Antibody Fv design against a DUF465 domain protein

The site on this DUF465 domain-containing protein from Thermodesulfobacteriales poses a problem of mixed chemistry. Its helices carry many lysines and several acidic residues, interspersed with aliphatic and aromatic side chains. An antibody Fv has to cover the nonpolar patches while accommodating the charges beside them. All structures and outcomes here come from computational prediction, and none is a laboratory measurement.

Target sequence: MDKELIRQYAEKNPEIRELFERHQSLERELENLLRRVYLTSEEEIRKKQIQKEKLALKDRIYALIKREGG

Starting Fv: VH: QVQLVQSGAEVKKPGSSVKVSCKASGGTFSDLIISWVRQAPGQGLEWMGRILPVDDYTNYAQKFQGRVTITADKSTSTAYMELSSLRSEDTAVYYCARLLDDDKLFTYSLDYWGQGTLVTVSS VL: DIQMTQSPSSVSASVGDRVTITCRASQGILKQLAWYQQTPGKAPKLLIYAASILQSGVPSRFSGSGSGTDFTLTISSLQPEDFATYYCQQTFGLPFTFGPGTKVDIK

HC and LC mark residues of the binder's heavy and light chains, numbered sequentially along each chain rather than by an antibody scheme. Residues without a prefix belong to the target. In the starting model, HC CDR-H2 lies along K48, K52 and L55, CDR-H3 reaches from K3 across to K58 and Y62, and the light chain meets L5, Y62, I65 and K66. Each trial modifies the reference, meaning the best design so far, and is compared with it.

Trial 1. HC D55->W + HC Y108->H is expected to hurt. In CDR-H2, the tryptophan extends the aspartate's contact with K52 to K48 and Q49, and hydrogen-bonds to the K48 backbone. In CDR-H3, histidine keeps the tyrosine's contact with K58 but loses both L55 and the hydrogen bond to D59. That loss, or the removal of an acid beside lysines, may outweigh the added surface. The starting design remains the reference.

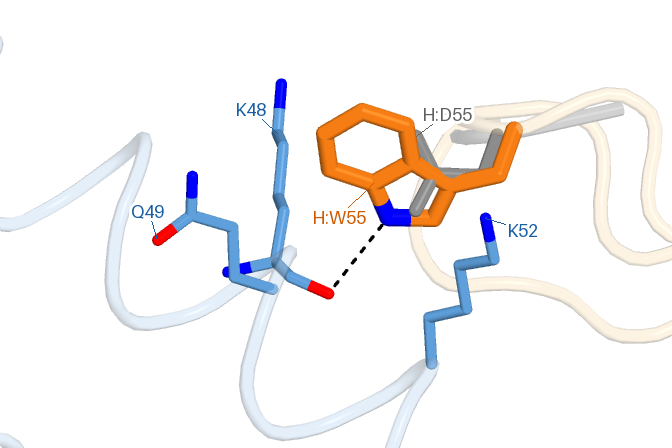
HC D55->W beside K48, Q49 and K52, with the old side chain in gray, the new one in orange and target residues in blue. Only one of the repeated predictions is pictured each time, with dashes for its possible hydrogen bonds; the text follows the consensus of the predictions, so the two can differ.

Trial 2. HC Y57->Q + LC F92->Q leaves predicted binding about the same. The CDR-H2 tyrosine rests on K52, L55 and A56, whereas glutamine only grazes L55. In CDR-L3, glutamine retains Y62 but gives up the phenylalanine's contacts with I65 and K66. A new backbone hydrogen bond from LC L94 to K66 may partly compensate. Neither mutation is kept.

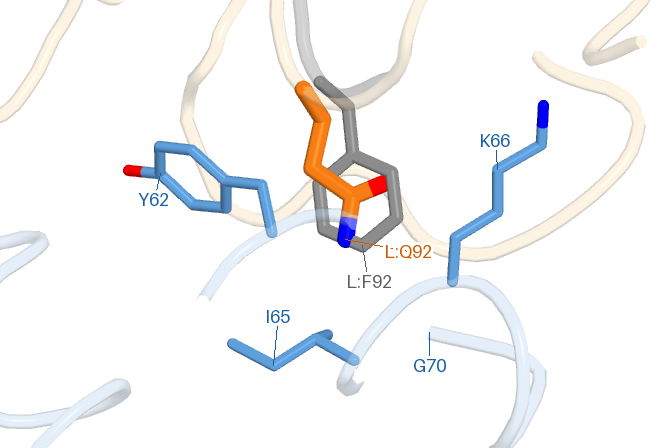
LC F92->Q with target residues Y62, I65, K66 and G70.

Trial 3. HC L105->D + LC Q32->V is predicted to boost binding. The CDR-H3 leucine only brushes M1 and D2, while the aspartate settles against M1. In CDR-L1, valine gives up a hydrogen bond to Y62 but still lies against its ring, and nearby LC L30 gains Y9 and I65. A smaller, nonpolar neighbor for Y62 may let the loop sit closer, though the credit cannot be divided. Both mutations enter the reference.

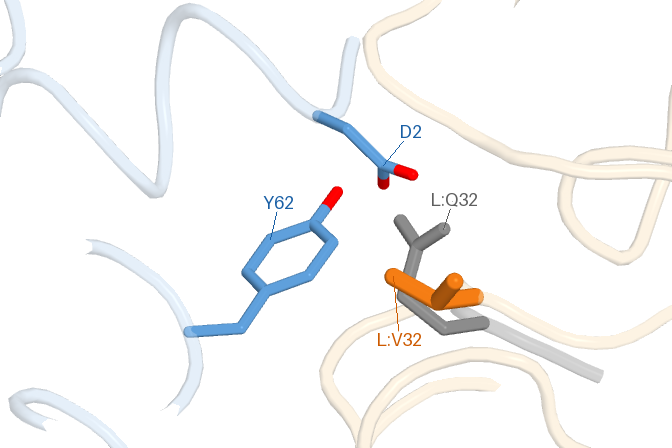
LC Q32->V with target residues D2 and Y62.

Trial 4. HC F106->Q is expected to hurt badly. This CDR-H3 phenylalanine occupies a pocket lined by K3, I6, F20, H23, K58, I61 and Y62. Glutamine preserves the backbone hydrogen bond to Y62 but packs only against M1, K3 and I6. Since nothing else is mutated, the likely cause is a flexible, polar amide failing to fill a largely hydrophobic cavity. The phenylalanine stays.

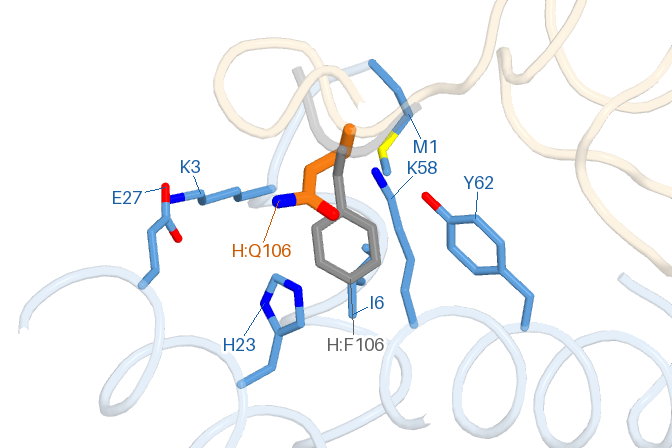
HC F106->Q among M1, K3, I6, H23, K58 and Y62.

Trial 5. With HC I33->S + HC F106->V, predicted binding diminishes sharply. The complex can no longer be modelled with confidence, so the new contacts are unknown. Serine removes a CDR-H1 side chain that covers L55, and valine, although nonpolar, is probably too short for the phenylalanine's pocket. The share due to each is unresolved, and both are dropped.

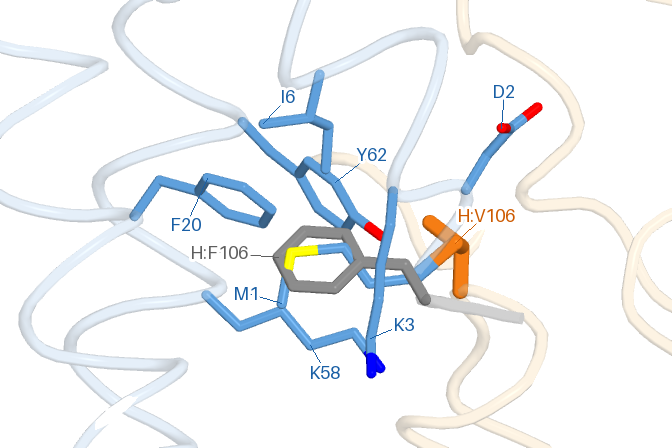
HC F106->V with K3, I6, F20, K58 and Y62.

Trial 6. HC F106->M + LC V32->H is also predicted to diminish binding greatly, and again no reliable binding geometry emerges. Methionine is long and hydrophobic but lacks a rigid, flat ring. Histidine puts a larger, polar group where valine meets Y62. Either could disturb the fit around that tyrosine, and the reference is unchanged.

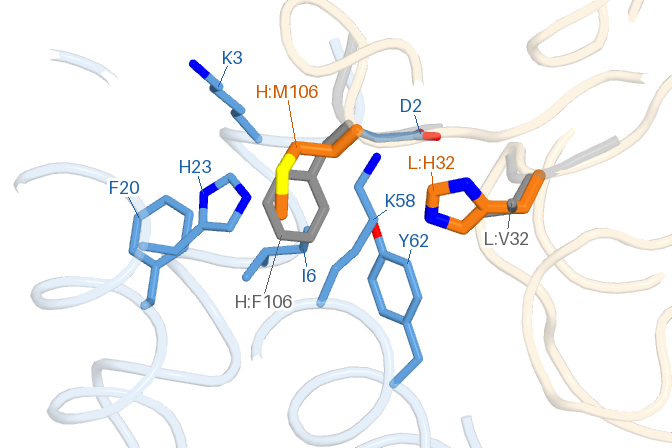
HC F106->M + LC V32->H with I6, F20, H23, K58 and Y62.

Trial 7. HC R50->N + LC F92->W is expected to hurt severely. The CDR-H2 arginine lies on L55 and forms a salt bridge with D59, which a short, neutral asparagine cannot reproduce. Tryptophan adds bulk where phenylalanine meets Y62, I65 and K66. The modelled placement is too uncertain to read, so the lost ion pair is only a plausible cause. Neither is retained.

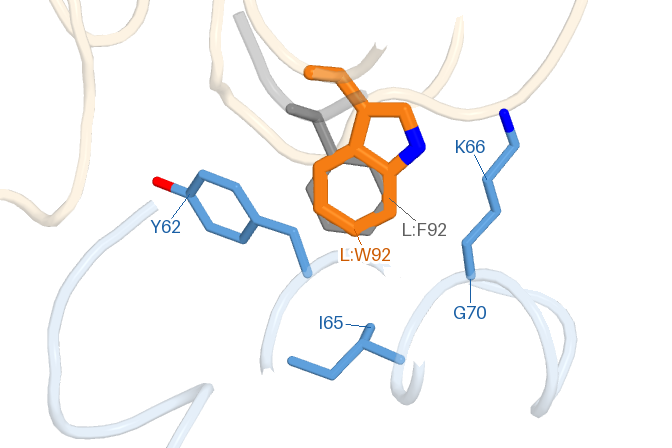
LC F92->W with Y62, I65, K66 and G70.

Trial 8. HC Y57->M + HC S109->Y is expected to help. Methionine takes over the tyrosine's contact with L55, a reasonable pairing of flexible and branched nonpolar chains. HC position 109, in CDR-H3, makes no lasting target contact with either residue. Elsewhere, HC S30 gains a hydrogen bond to K48 and HC D103 packs against K54, while some other contacts lapse. The benefit may be indirect, through loop shape. Both mutations are carried forward.

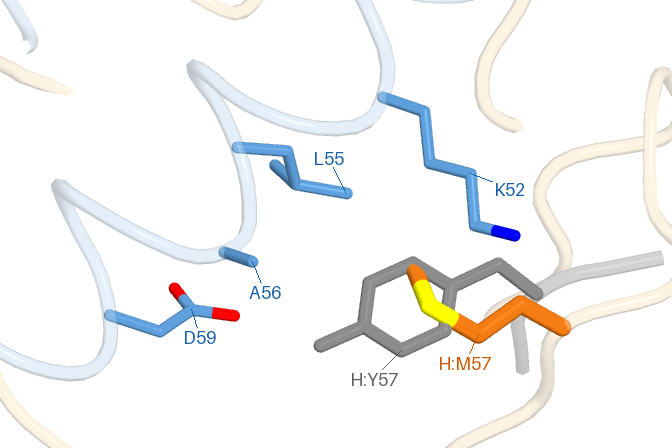
HC Y57->M with K52, L55, A56 and D59.

Trial 9. A large drop in predicted binding follows HC D103->L + HC D105->L. In CDR-H3, HC D103 forms a salt bridge with K54 and a backbone hydrogen bond to K3, despite sitting near the like-charged E27. Leucine removes that repulsion and touches K54 and the target's L30, but loses both polar links. HC position 105 stays marginal, near M1. The acid's partners appear to matter more than its clash with E27, although the mutations are not separated. Both aspartates stay.

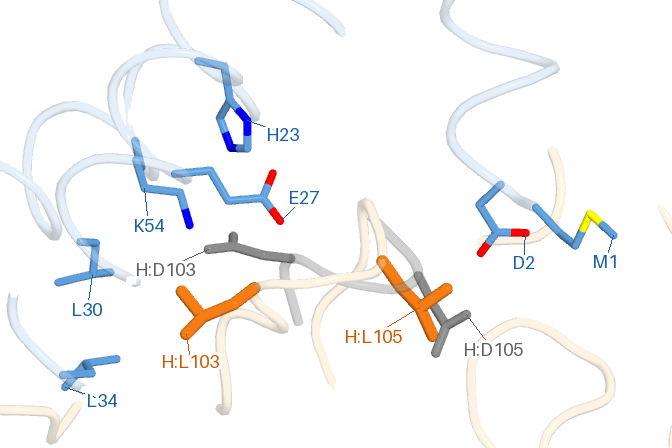
HC D103->L + HC D105->L with target residues M1, D2, E27, L30 and K54.

Trial 10. HC L100->V + LC G93->A is predicted to boost binding. Neither leucine nor valine at this CDR-H3 position engages the target steadily. In CDR-L3, alanine adds a methyl group against K66, which glycine does not hold, and may also stiffen the loop. HC D101 gains contact with L55, and LC L30 with Y9. The pair joins the reference, with individual contributions unknown.

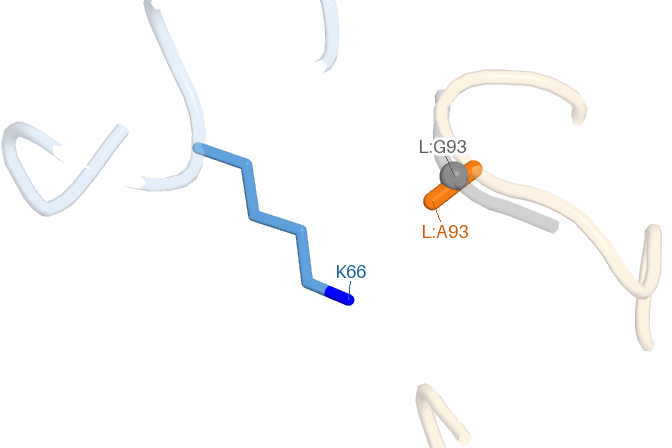
LC G93->A beside K66.

Trial 11. HC K104->E + HC D105->L is expected to hurt. The CDR-H3 lysine is only loosely near M1, K3 and E27, and glutamate merely skims K3. Leucine loosens the aspartate's contact with M1. Next door, HC D103 loses its backbone hydrogen bond to K3 and its packing on K54, which suggests that these peripheral residues influence how the loop sits. The pair is discarded.

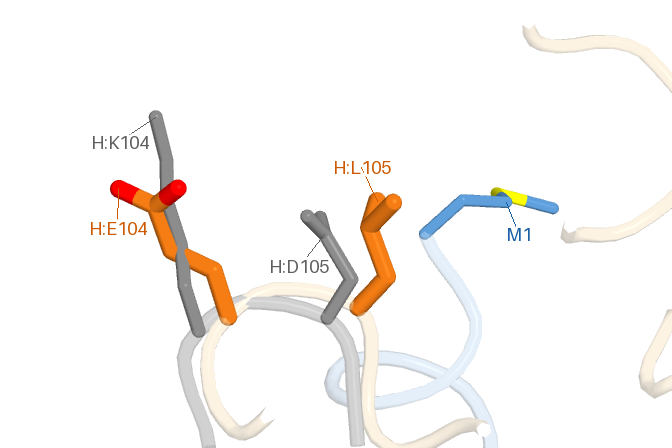
HC K104->E + HC D105->L near M1.

Trial 12. HC M57->W + HC F106->E is predicted to diminish binding steeply. Tryptophan broadens the methionine's contact with L55 to include K52 and A56. Glutamate forms a salt bridge with K58, but approaches the like-charged E27 and loses the ring's packing against F20, H23, I61 and Y62. Given trial 4, vacating the pocket is the likelier cause, and the new ion pair does not rescue the design. The reference stands.

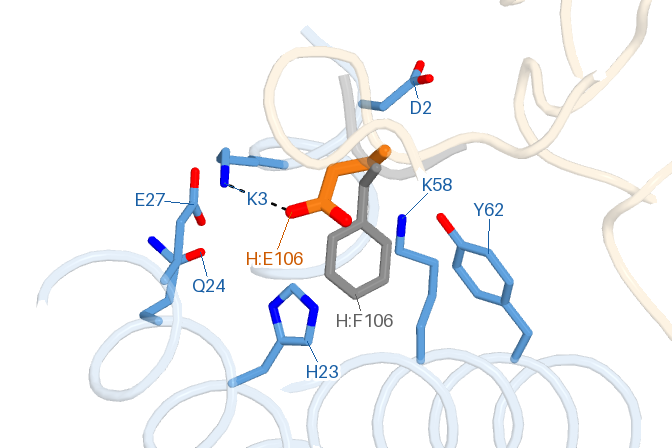
HC F106->E with D2, K3, H23, E27, K58 and Y62.

Trial 13. HC Y108->M + LC L94->V is expected to hurt. Methionine retains the packing on L55 and K58, but has no hydroxyl and loses the tyrosine's hydrogen bonds to D59 and the L55 backbone. In CDR-L3, shortening leucine to valine removes a faint contact with D59. As in trial 1, a setback accompanies loss of the bond from HC Y108 to D59, though neither trial isolates it. Both are set aside.

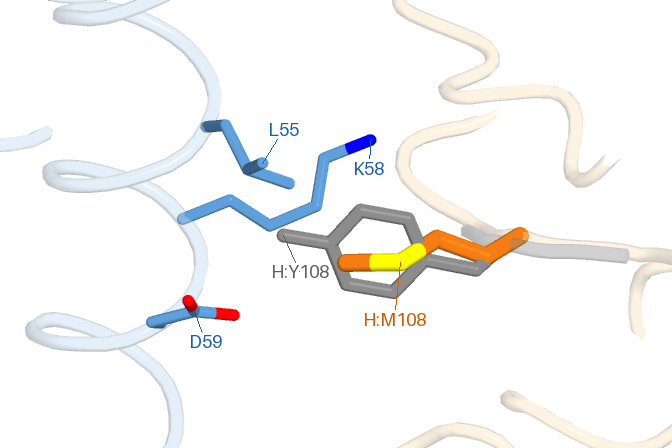
HC Y108->M with L55, K58 and D59.

Trial 14. HC K104->I + LC I53->N makes no appreciable difference to predicted binding. Isoleucine remains on the fringe of M1 and K3, much like the lysine, and the CDR-L2 position only brushes M1 before and after. These edge positions seem to tolerate a change in polarity, and the lysine's charge appears dispensable. The reference is kept.

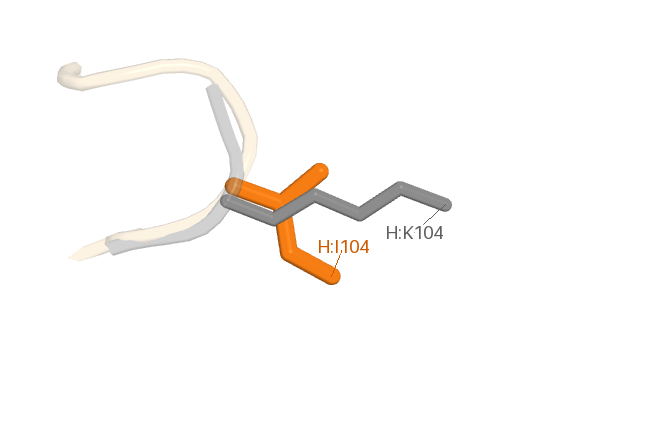
HC K104->I, with no target residue close enough to be drawn.

Trial 15. HC F106->Y is expected to hurt greatly. Tyrosine keeps most of the pocket contacts and adds a hydrogen bond to H23, but loses M1 and I61. The backbone hydrogen bonds from HC D103 to K3 and from HC Y108 to L55 also disappear. The pocket seems to have little room for a hydroxyl, which may displace the ring and the loop around it. Phenylalanine is retained.

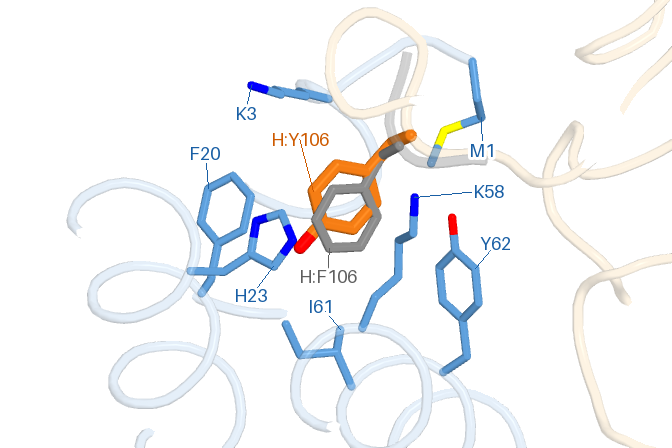
HC F106->Y among K3, F20, H23, K58, I61 and Y62.

Trial 16. LC L94->F is predicted to boost binding. Leucine scarcely reaches D59, whereas phenylalanine packs against it, and HC L52 regains contact with L55. The larger ring probably fills space at the rim, and may shield the salt bridge between HC R50 and D59 from water. This gain belongs to a single mutation, which enters the reference.

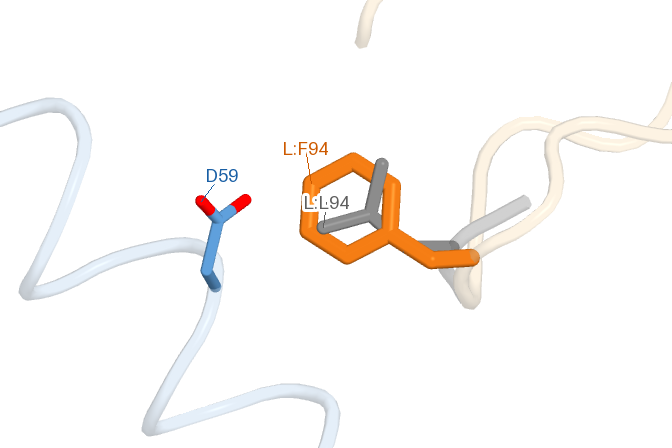
LC L94->F beside D59.

Trial 17. Predicted binding holds roughly level with HC D102->E + HC D105->T. The hydrogen bond from HC position 102 to K58 uses the backbone, so it survives a longer acid. Threonine rests on D2, which the aspartate only skirts, while HC D101 loses a salt bridge with K54. These shifts may offset one another, and neither mutation is adopted.

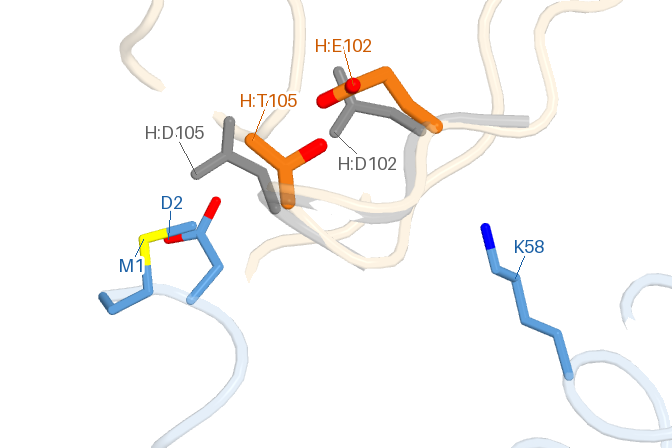
HC D102->E + HC D105->T with M1, D2 and K58.

Trial 18. LC T91->L + LC F92->W is expected to hurt. Leucine, like threonine, only grazes Y62, and tryptophan meets the same Y62, I65 and K66 as phenylalanine. The added bulk in CDR-L3 thus finds no new partner, while LC Q27 loses K66 and HC D31 loses its hydrogen bond to Q51. Crowding is possible, but the contacts give no clear explanation. Both are dropped.

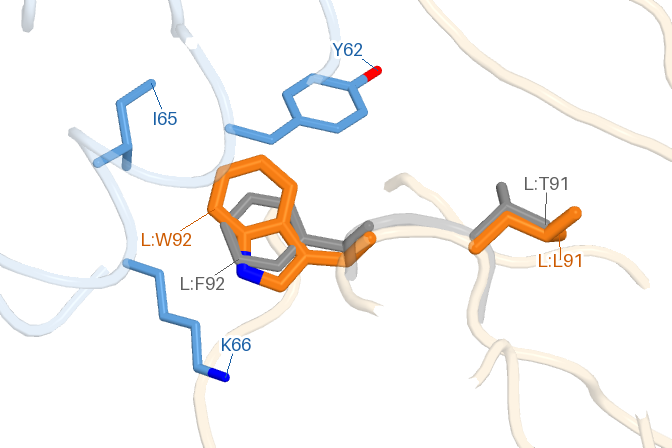
LC T91->L + LC F92->W with Y62, I65 and K66.

The best design overall is the reference from trial 16, carrying HC Y57->M + HC L100->V + HC L105->D + HC S109->Y + LC Q32->V + LC G93->A + LC L94->F. Its interface is modelled with confidence, and it is predicted to bind far better than the starting Fv.

Final Fv: VH: QVQLVQSGAEVKKPGSSVKVSCKASGGTFSDLIISWVRQAPGQGLEWMGRILPVDDMTNYAQKFQGRVTITADKSTSTAYMELSSLRSEDTAVYYCARLVDDDKDFTYYLDYWGQGTLVTVSS VL: DIQMTQSPSSVSASVGDRVTITCRASQGILKVLAWYQQTPGKAPKLLIYAASILQSGVPSRFSGSGSGTDFTLTISSLQPEDFATYYCQQTFAFPFTFGPGTKVDIK

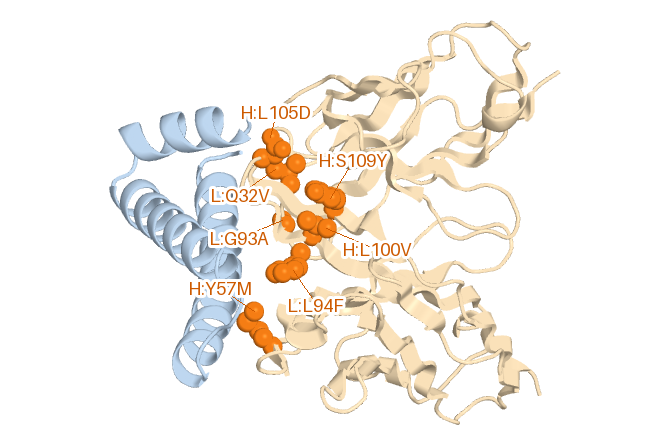
The final complex, with the target in pale blue, the binder in pale orange and side chains that differ from the start as orange spheres.

The predictions favor, above all, phenylalanine at HC 106, seated in the pocket around I6, F20, H23, I61 and Y62. Every replacement tried accompanies a large predicted loss, and glutamine and tyrosine each produce one alone.

Around that anchor, the favored design matches the target's charges. HC D101 and HC D103 pair with K54, HC D101 also with K58, HC D31 with K47, and HC D55 with K52. D59 receives a salt bridge from HC R50 and a hydrogen bond from HC Y108, with the ring of LC F94 alongside. Apart from LC F94, support for these choices comes from paired mutations or modelled contacts alone.

The exposed L55 is covered by nonpolar side chains at HC 33, 52 and 57. On the light chain, the predictions favor compact valine at LC 32 against Y62 and alanine at LC 93 against K66, with LC L30 on Y9 and I65. They argue against stripping the acids from CDR-H3, removing the polar partners of D59, or enlarging LC 91 and 92 together. Above all, they disfavor trading the fit of the pocket phenylalanine for an extra hydrogen bond or salt bridge.